# A helical minibinder on a Lachnospiraceae cupin domain

The surface covered by this binder was a patch of strands and loops, part hydrophobic and part charged, on a cupin type-2 domain-containing protein from unclassified Lachnospiraceae. Every structure here, like every gain, loss or lack of change, was estimated by computation rather than measured.

Target sequence: MKLQLKERVAHELFQGKGDALICDIASSDMMHSKNRCFITIRLRQGASLGVHRHEKKSEIYFIMQGRGLYTDNGEEYEIKAGEAVICLDGDEHGILNQEKEELIFIALVINS

Starting binder, 79 residues: MTAKEQIKAISKEHEKLLDAMQAAKNKKDLKKASKMAKKIIKKLKKLLKTAKDPKDIKEAKSLLRRAIAAAGEIIYIGN

The predicted pose of the binder on its target:
Amino acid sequence: MKLQLKERVAHELFQGKGDALICDIASSDMMHSKNRCFITIRLRQGASLGVHRHEKKSEIYFIMQGRGLYTDNGEEYEIKAGEAVICLDGDEHGILNQEKEELIFIALVINS
Amino acid sequence: MTAKEQIKAISKEHEKLLDAMQAAKNKKDLKKASKMAKKIIKKLKKLLKTAKDPKDIKEAKSLLRRAIAAAGEIIYIGN
């Protein structure tokens, strides 16, 4: 079955900056296990997902395009296309696009 | 109720919120979880307006950050 992708906007998500443009790859009701969401996120220059802690969930980002400033339990470092990061249950993370090129990544949230 | 007792009760509500988020299977379940998160946030903001003990203020702020993160995750998980 071919999926019909729809984009939605989340404003100042996790008390971040600007808008997160989210495309649901699969809806939560299509994923019947520990998989909570499977989405793409597009961040324009200056947009961010604010730093937040996961409880009873972990999350993987895979960077498809661009580069972001990733916060990993208070440590900041760059991640770029082809790279992946994971935030484990109990840890915190966030991501900021400082570049003119749009930052696009896949996010997978897994229940613990 | 004292501030300490309110925080304890709200902390139990937060645990129920986490359970509801893990168990959610559809948009209806997510809307219920969203209402729980908004109620917890409202209670904590109200408590922080009158709380005076620094330990209670610190604990309420920590729980508020957790509830805001949960509300954000519900938006993130989606529609």

On the binder's first helix, H14, E15, L18, D19 and Q22 gathered around target E55 and K56. From the third helix, R66 paired with target E55 and E73 with target K57, while Y76 lay in a hydrophobic pocket that included target L13, F14 and I39.

Each mutant was made from the incumbent, the best design up to that point, and compared with it. Edits were carried forward only when a mutant ranked higher.

## Q22L/K25Q/E73R

The Q22L/K25Q/E73R mutant ranked far below the starting design and could not be placed reliably on the target. Leucine could not reproduce the hydrogen bond from binder Q22 to the backbone of target K56, and E73R reversed a charge that had paired with target K57. Binder K25 had been peripheral. Either polar loss could have mattered, but their effects were not separable.

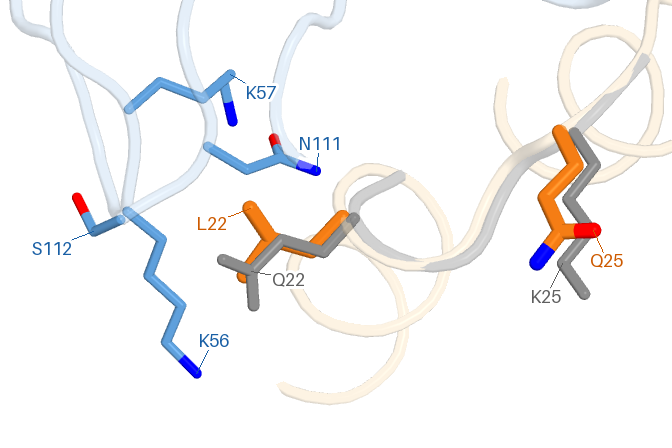
Q22L and K25Q are laid onto the earlier pose near target K56, K57 and N111, with old side chains gray, new ones orange and target residues blue. Each close-up shows one of several predicted models, with close polar atoms joined by dashes; the discussion ignores those that don't recur across predictions.

## A24P/E73Y/Y76W

Together, A24P/E73Y/Y76W were predicted to be deleterious. Proline lost the backbone hydrogen bond from binder A24 to target R36. Y73 gave up the salt bridge with target K57 and bonded to the backbone of target K34. W76 kept tyrosine's hydrophobic neighbors but not its hydrogen bond to target E59. New contacts from binder K45 and R65 apparently did not compensate.

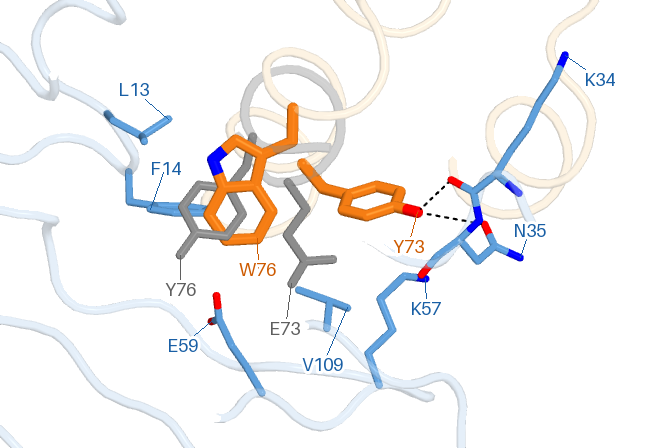
Y76W and E73Y are shown with target L13, F14, K34, K57 and E59.

## L18F/A24V/G72L

L18F/A24V/G72L ranked much worse, and no dependable binding mode emerged. Binder L18 had rested against target E55 and K56, A24 had bonded to target R36, and G72 had grazed target L13 and F14. Every edit added bulk, so crowding was a plausible cause.

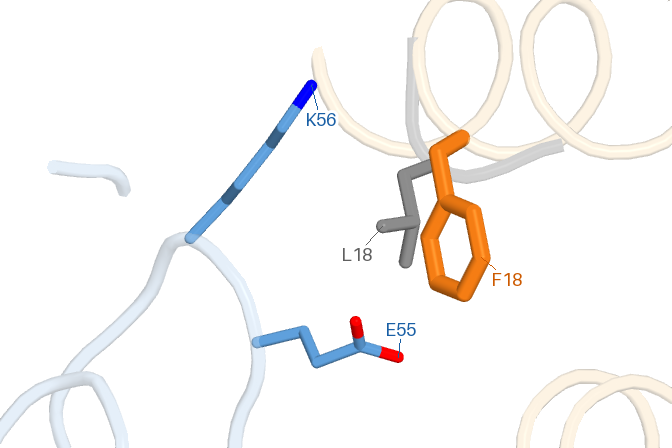
L18F is shown beside target E55 and K56.

## I68L

I68L ranked higher, and this mutant became the incumbent. Both isomers lay against target Q15, so the contacts did not explain the gain. Leucine, which lacks isoleucine's branch next to the backbone, may have suited the third helix better.

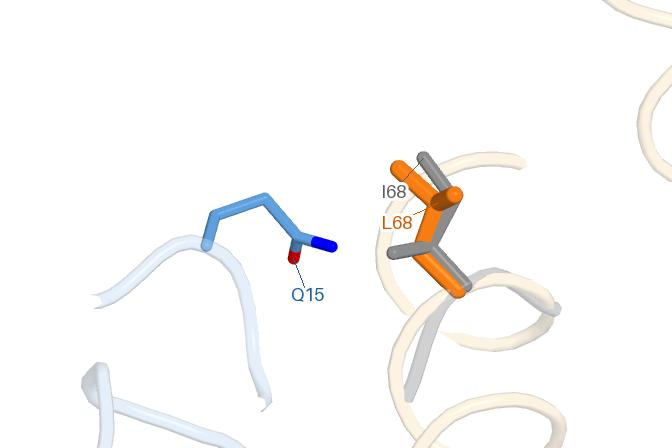
I68L is shown with target Q15.

## K25E

The charge reversal K25E was predicted to be neutral. Lysine in this binder loop had only brushed target D29, and glutamate made similarly faint contact with target S28 and D29, probably too little for charge to count.

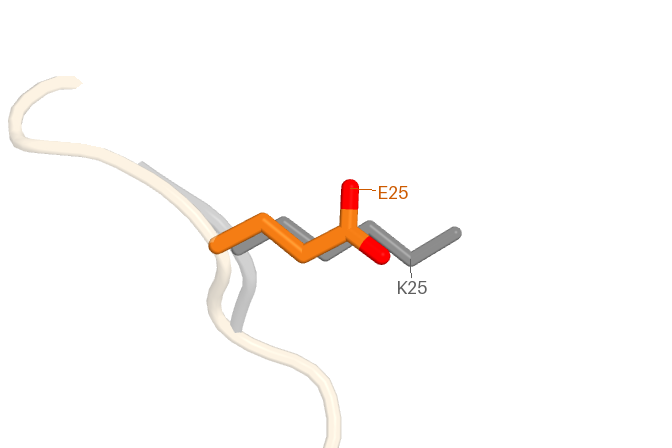
K25E is shown with no target residue near enough to draw.

## R66K

R66K was expected to hurt. Lysine still touched target E55 from the third helix but lost the salt bridge that arginine had formed. A like-charge approach between binder E15 and target E55 also disappeared, without rescuing the mutant. The pairing seemed to need arginine's reach or its broad guanidinium group.

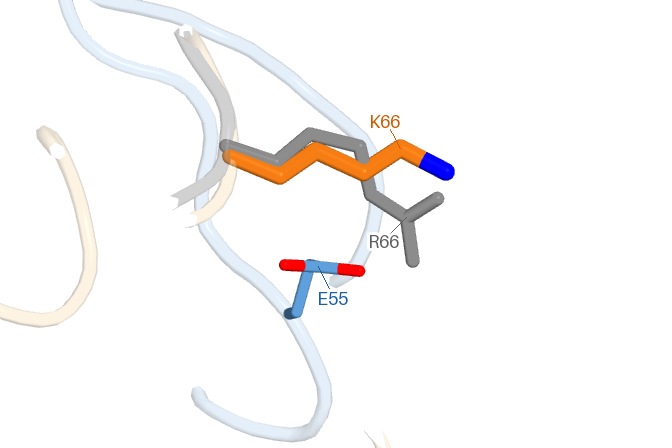
R66K is shown beside target E55.

## L68K

With L68K, the ranking stayed about level. Lysine only skimmed target Q15, against which leucine had leaned, suggesting that this contact contributed little.

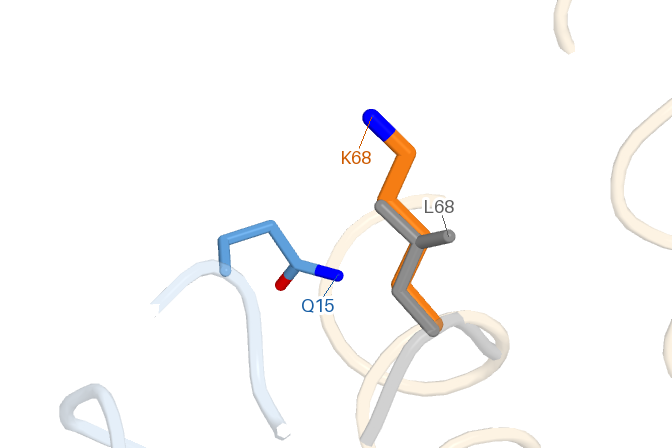
L68K is shown near target Q15.

## L30I

L30I made no appreciable difference to the ranking. On the second helix, leucine had made marginal contact with target S28, and isoleucine had no lasting partner on the target. There was little interface here to lose.

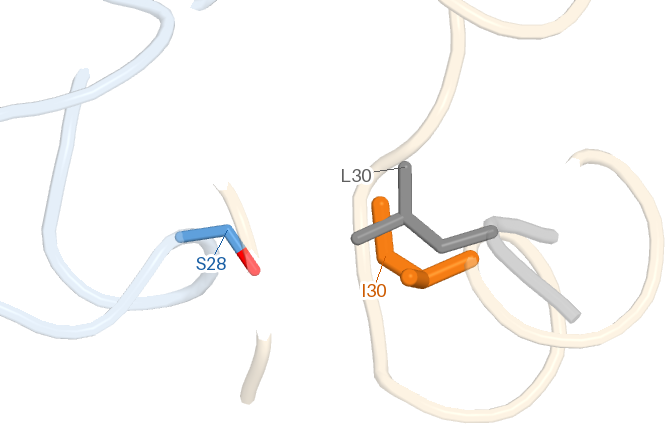
L30I is shown with target S28.

## Y76Q

Y76Q was predicted to be beneficial and joined I68L in the incumbent. Glutamine preserved the backbone hydrogen bond to target R8, the hydrogen bond to target E59, and contact with target L13 and I39. It relinquished the ring's contacts with target F14, C37, I41, A107 and V109. Elsewhere, binder E73 settled against target H54, and binder M21 lost a backbone bond to target R36. A slimmer, more flexible side chain may have fitted this partly polar pocket more comfortably, despite touching less of it.

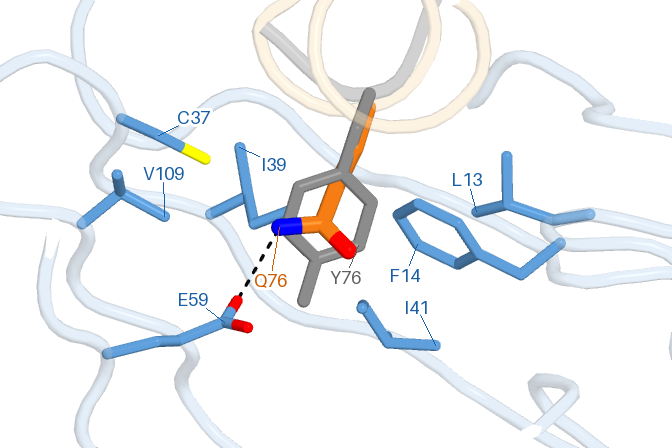
Y76Q is shown among target L13, F14, C37, I39, I41, E59 and V109.

## M21E

The M21E mutant ranked far lower. Methionine on the first helix had scarcely reached target R36 and K57, whereas glutamate made a backbone hydrogen bond to the former and a salt bridge with the latter. However, binder L18 and Q22 lost their packing against target K56, binder Q76 traded target L13 for F14, and binder R66 approached the similarly charged target R53. These wider changes may have outweighed the new bonds.

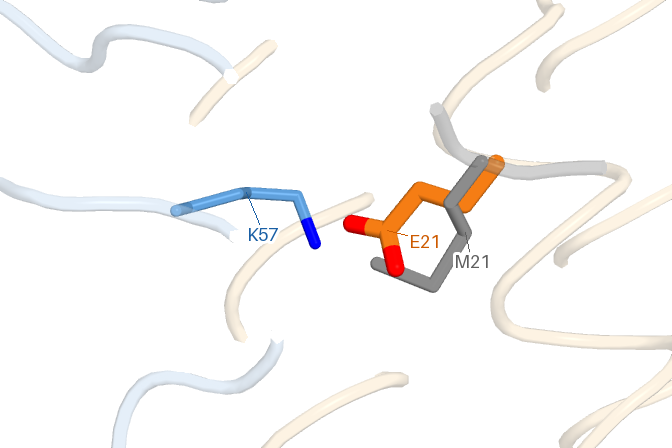
M21E is shown beside target K57.

## Q76E

Q76E ranked worse than the incumbent. Glutamate retained the backbone bond to target R8 and contact with target I39, and exchanged target L13 for F14. Where the amide had hydrogen-bonded to target E59, however, one carboxylate now faced another. Since the side chains were nearly alike in shape, repulsion was the likeliest explanation.

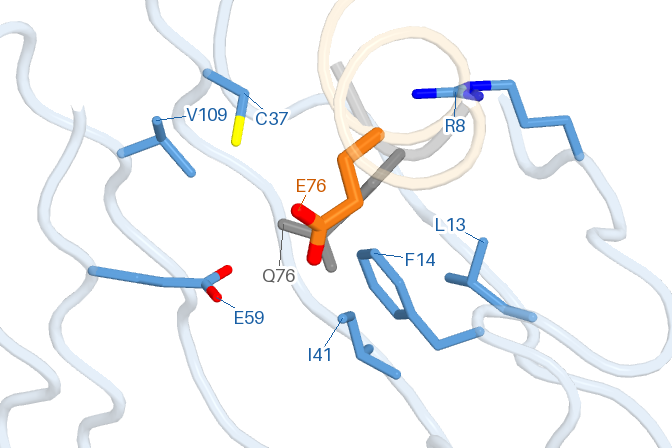
Q76E is shown with target R8, L13, F14 and E59.

## L68N

L68N was expected neither to help nor to hurt. In this incumbent leucine only grazed target Q15, as did asparagine, while binder E15 gained a salt bridge with target K56. With lysine also tolerated, the earlier gain at position 68 seemed to owe more to removing isoleucine than to adding leucine.

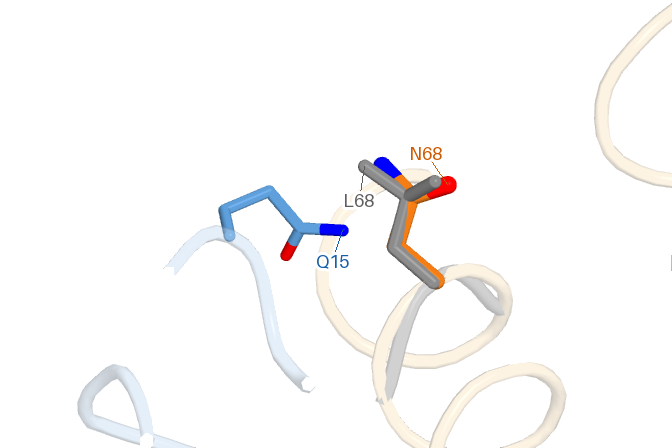
L68N is shown near target Q15.

## I10L/M21E/N79L

I10L/M21E/N79L ranked better, and all three edits entered the incumbent. In place of methionine's faint contacts, E21 formed salt bridges with both target R36 and K57, along with a backbone hydrogen bond to R36. Binder E15 also gained a salt bridge with target K56.

Neither position 10 in the first helix nor the terminal position 79 engaged the target consistently, before or after. Yet M21E alone had ranked far lower on the same background, so one or both leucines changed the result. They may have altered how the binder settled, though their contacts did not show how.

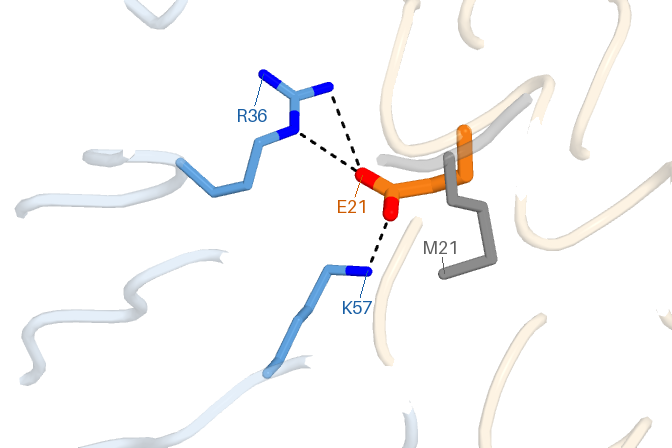
M21E is shown with target R36 and K57.

## E15Q/E21Y/G72I

E15Q/E21Y/G72I was predicted to be strongly deleterious, leaving the binder's placement uncertain. The edits removed the charges that had paired binder E15 with target K56 and binder E21 with target R36 and K57. They also put a branched side chain at G72, near target L13 and F14. Lost attraction, crowding or both could have been responsible.

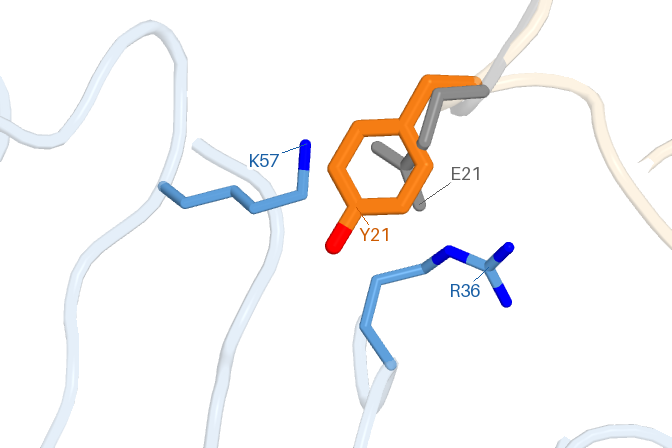
E21Y is laid onto the earlier pose beside target R36 and K57.

## Q22L/Q76I/G78E

The Q22L/Q76I/G78E mutant ranked much lower, and the binder shifted on the target. L22 left target K56 and N111 for target R8, C37 and I39, the region that Q76 had occupied. I76 kept only a glancing contact with target R8, E78 had no persistent partner, and binder I77 parted from target C37. Removing both glutamines may have unmoored the original arrangement, although no single edit could be blamed.

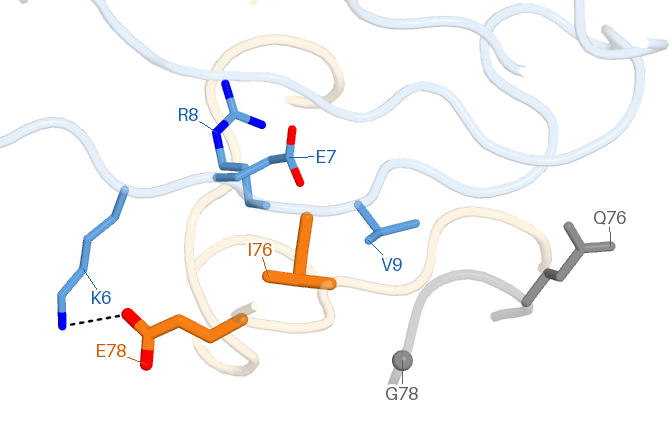
Q76I and G78E are shown near target K6, E7, R8 and V9, with the old binder laid onto the new pose.

## L79E

L79E was expected to hurt. The terminal leucine had no regular partner on the target, and glutamate merely brushed target R8. Farther away, binder Q22 lost its hydrogen bond to the backbone of target K56, and binder Q76 exchanged target L13 for F14 and C37. The cost therefore appeared to be indirect.

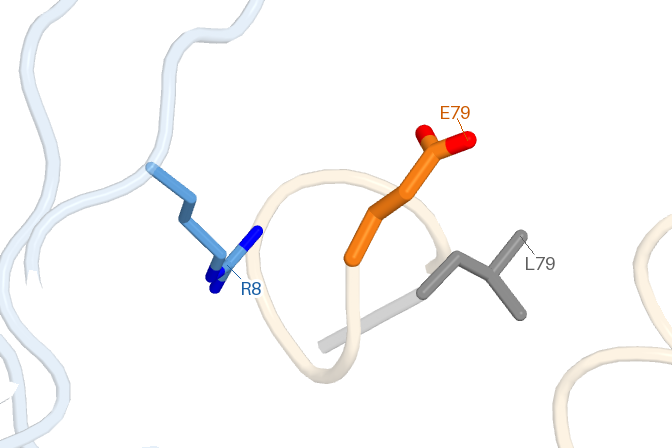
L79E is shown near target R8.

## Q76M

Q76M ranked on a par with the incumbent, so glutamine stayed. Methionine kept the backbone bond to target R8 and contact with target L13 and I39, added target F14, and lost the hydrogen bond to target E59. That bond seemed dispensable when a flexible, uncharged side chain offered hydrophobic contact instead.

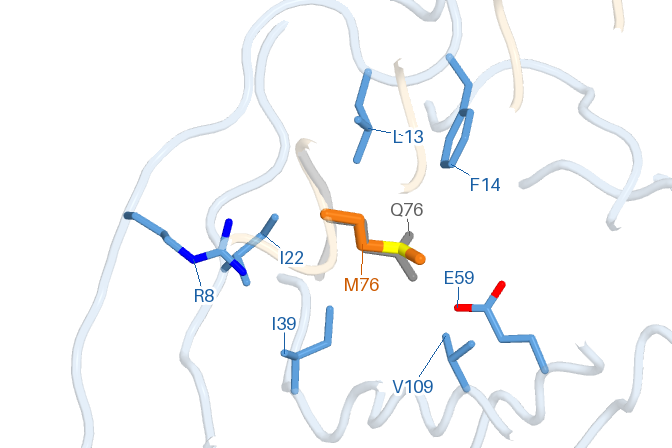
Q76M is shown among target R8, L13, F14, I39 and E59.

## K25Q

The prediction for K25Q was neutral. Glutamine, like lysine, hardly reached target D29. This suggested that the steep fall of Q22L/K25Q/E73R had come from its other edits, although the background differed.

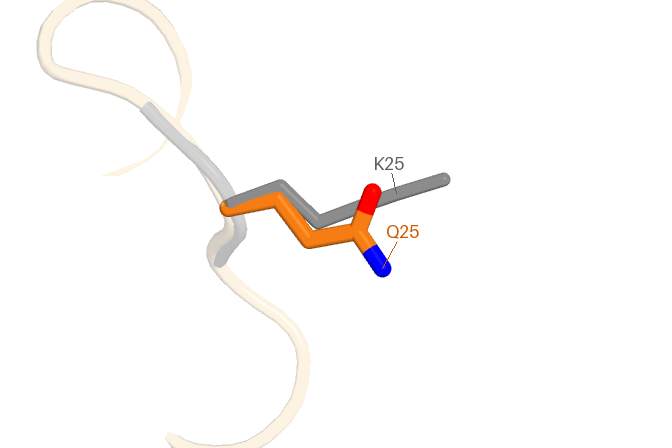
K25Q is shown without target residues, none being close enough to draw.

## Q22K

Q22K ranked lower. Glutamine had hydrogen-bonded to the backbone of target K56 and nestled against that residue and target N111. Lysine lost this hold and only skirted target R36, N111 and S112. A positive charge was probably also unwelcome among the target's basic side chains.

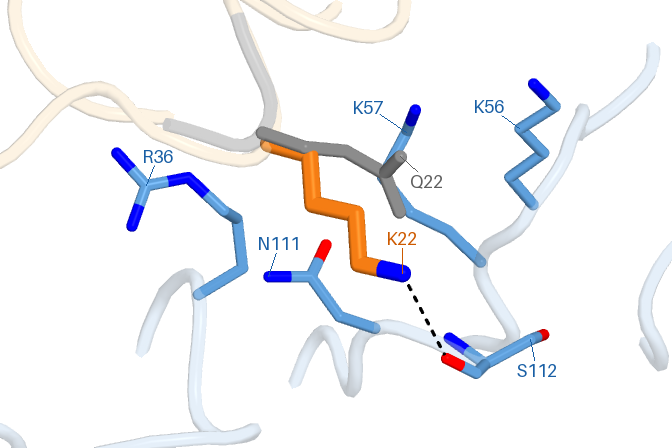
Q22K is shown with target R36, K56, K57, N111 and S112.

## The final design: I10L/M21E/I68L/Y76Q/N79L

The best design overall carried I10L/M21E/I68L/Y76Q/N79L. It ranked far above the starting binder, and its interface was predicted with confidence.

Final sequence: MTAKEQIKALSKEHEKLLDAEQAAKNKKDLKKASKMAKKIIKKLKKLLKTAKDPKDIKEAKSLLRRALAAAGEIIQIGL

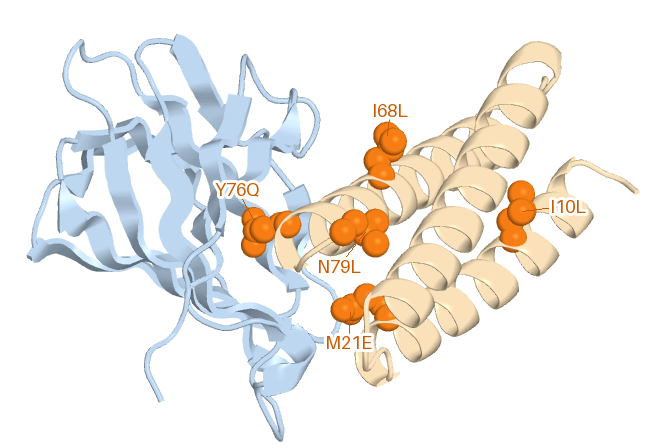
The whole final complex is shown with the target pale blue, the binder pale orange and the side chains that differ from the start as orange spheres.

## What the target asked of a binder

The predictions favored precise polar partners around target E55, K56 and K57. Single edits supported glutamine over lysine at binder position 22, and arginine over lysine at position 66. Binder H14, E15, L18, D19 and E73 completed this part of the modelled interface, though none was tested alone. Glutamate at binder position 21 bridged target R36 and K57, but was favored only in the company of I10L/N79L.

At the pocket, binder I75 and Q76 held target R8 through backbone bonds, and binder I77 rested against target R36 and C37. The predictions preferred a flexible, uncharged residue at position 76: glutamine ranked above tyrosine, methionine matched glutamine, and an acid beside target E59 ranked lower. Binder position 68 accepted leucine, lysine or asparagine, with isoleucine less favored, while positions 25 and 30 were indifferent to the single edits tried.

The predictions also disfavored glutamate in place of the binder's terminal leucine. Mutants that enlarged G72, replaced A24 or removed the acid at E73 all ranked lower, but these changes always came with other edits, so the case for avoiding each remained tentative.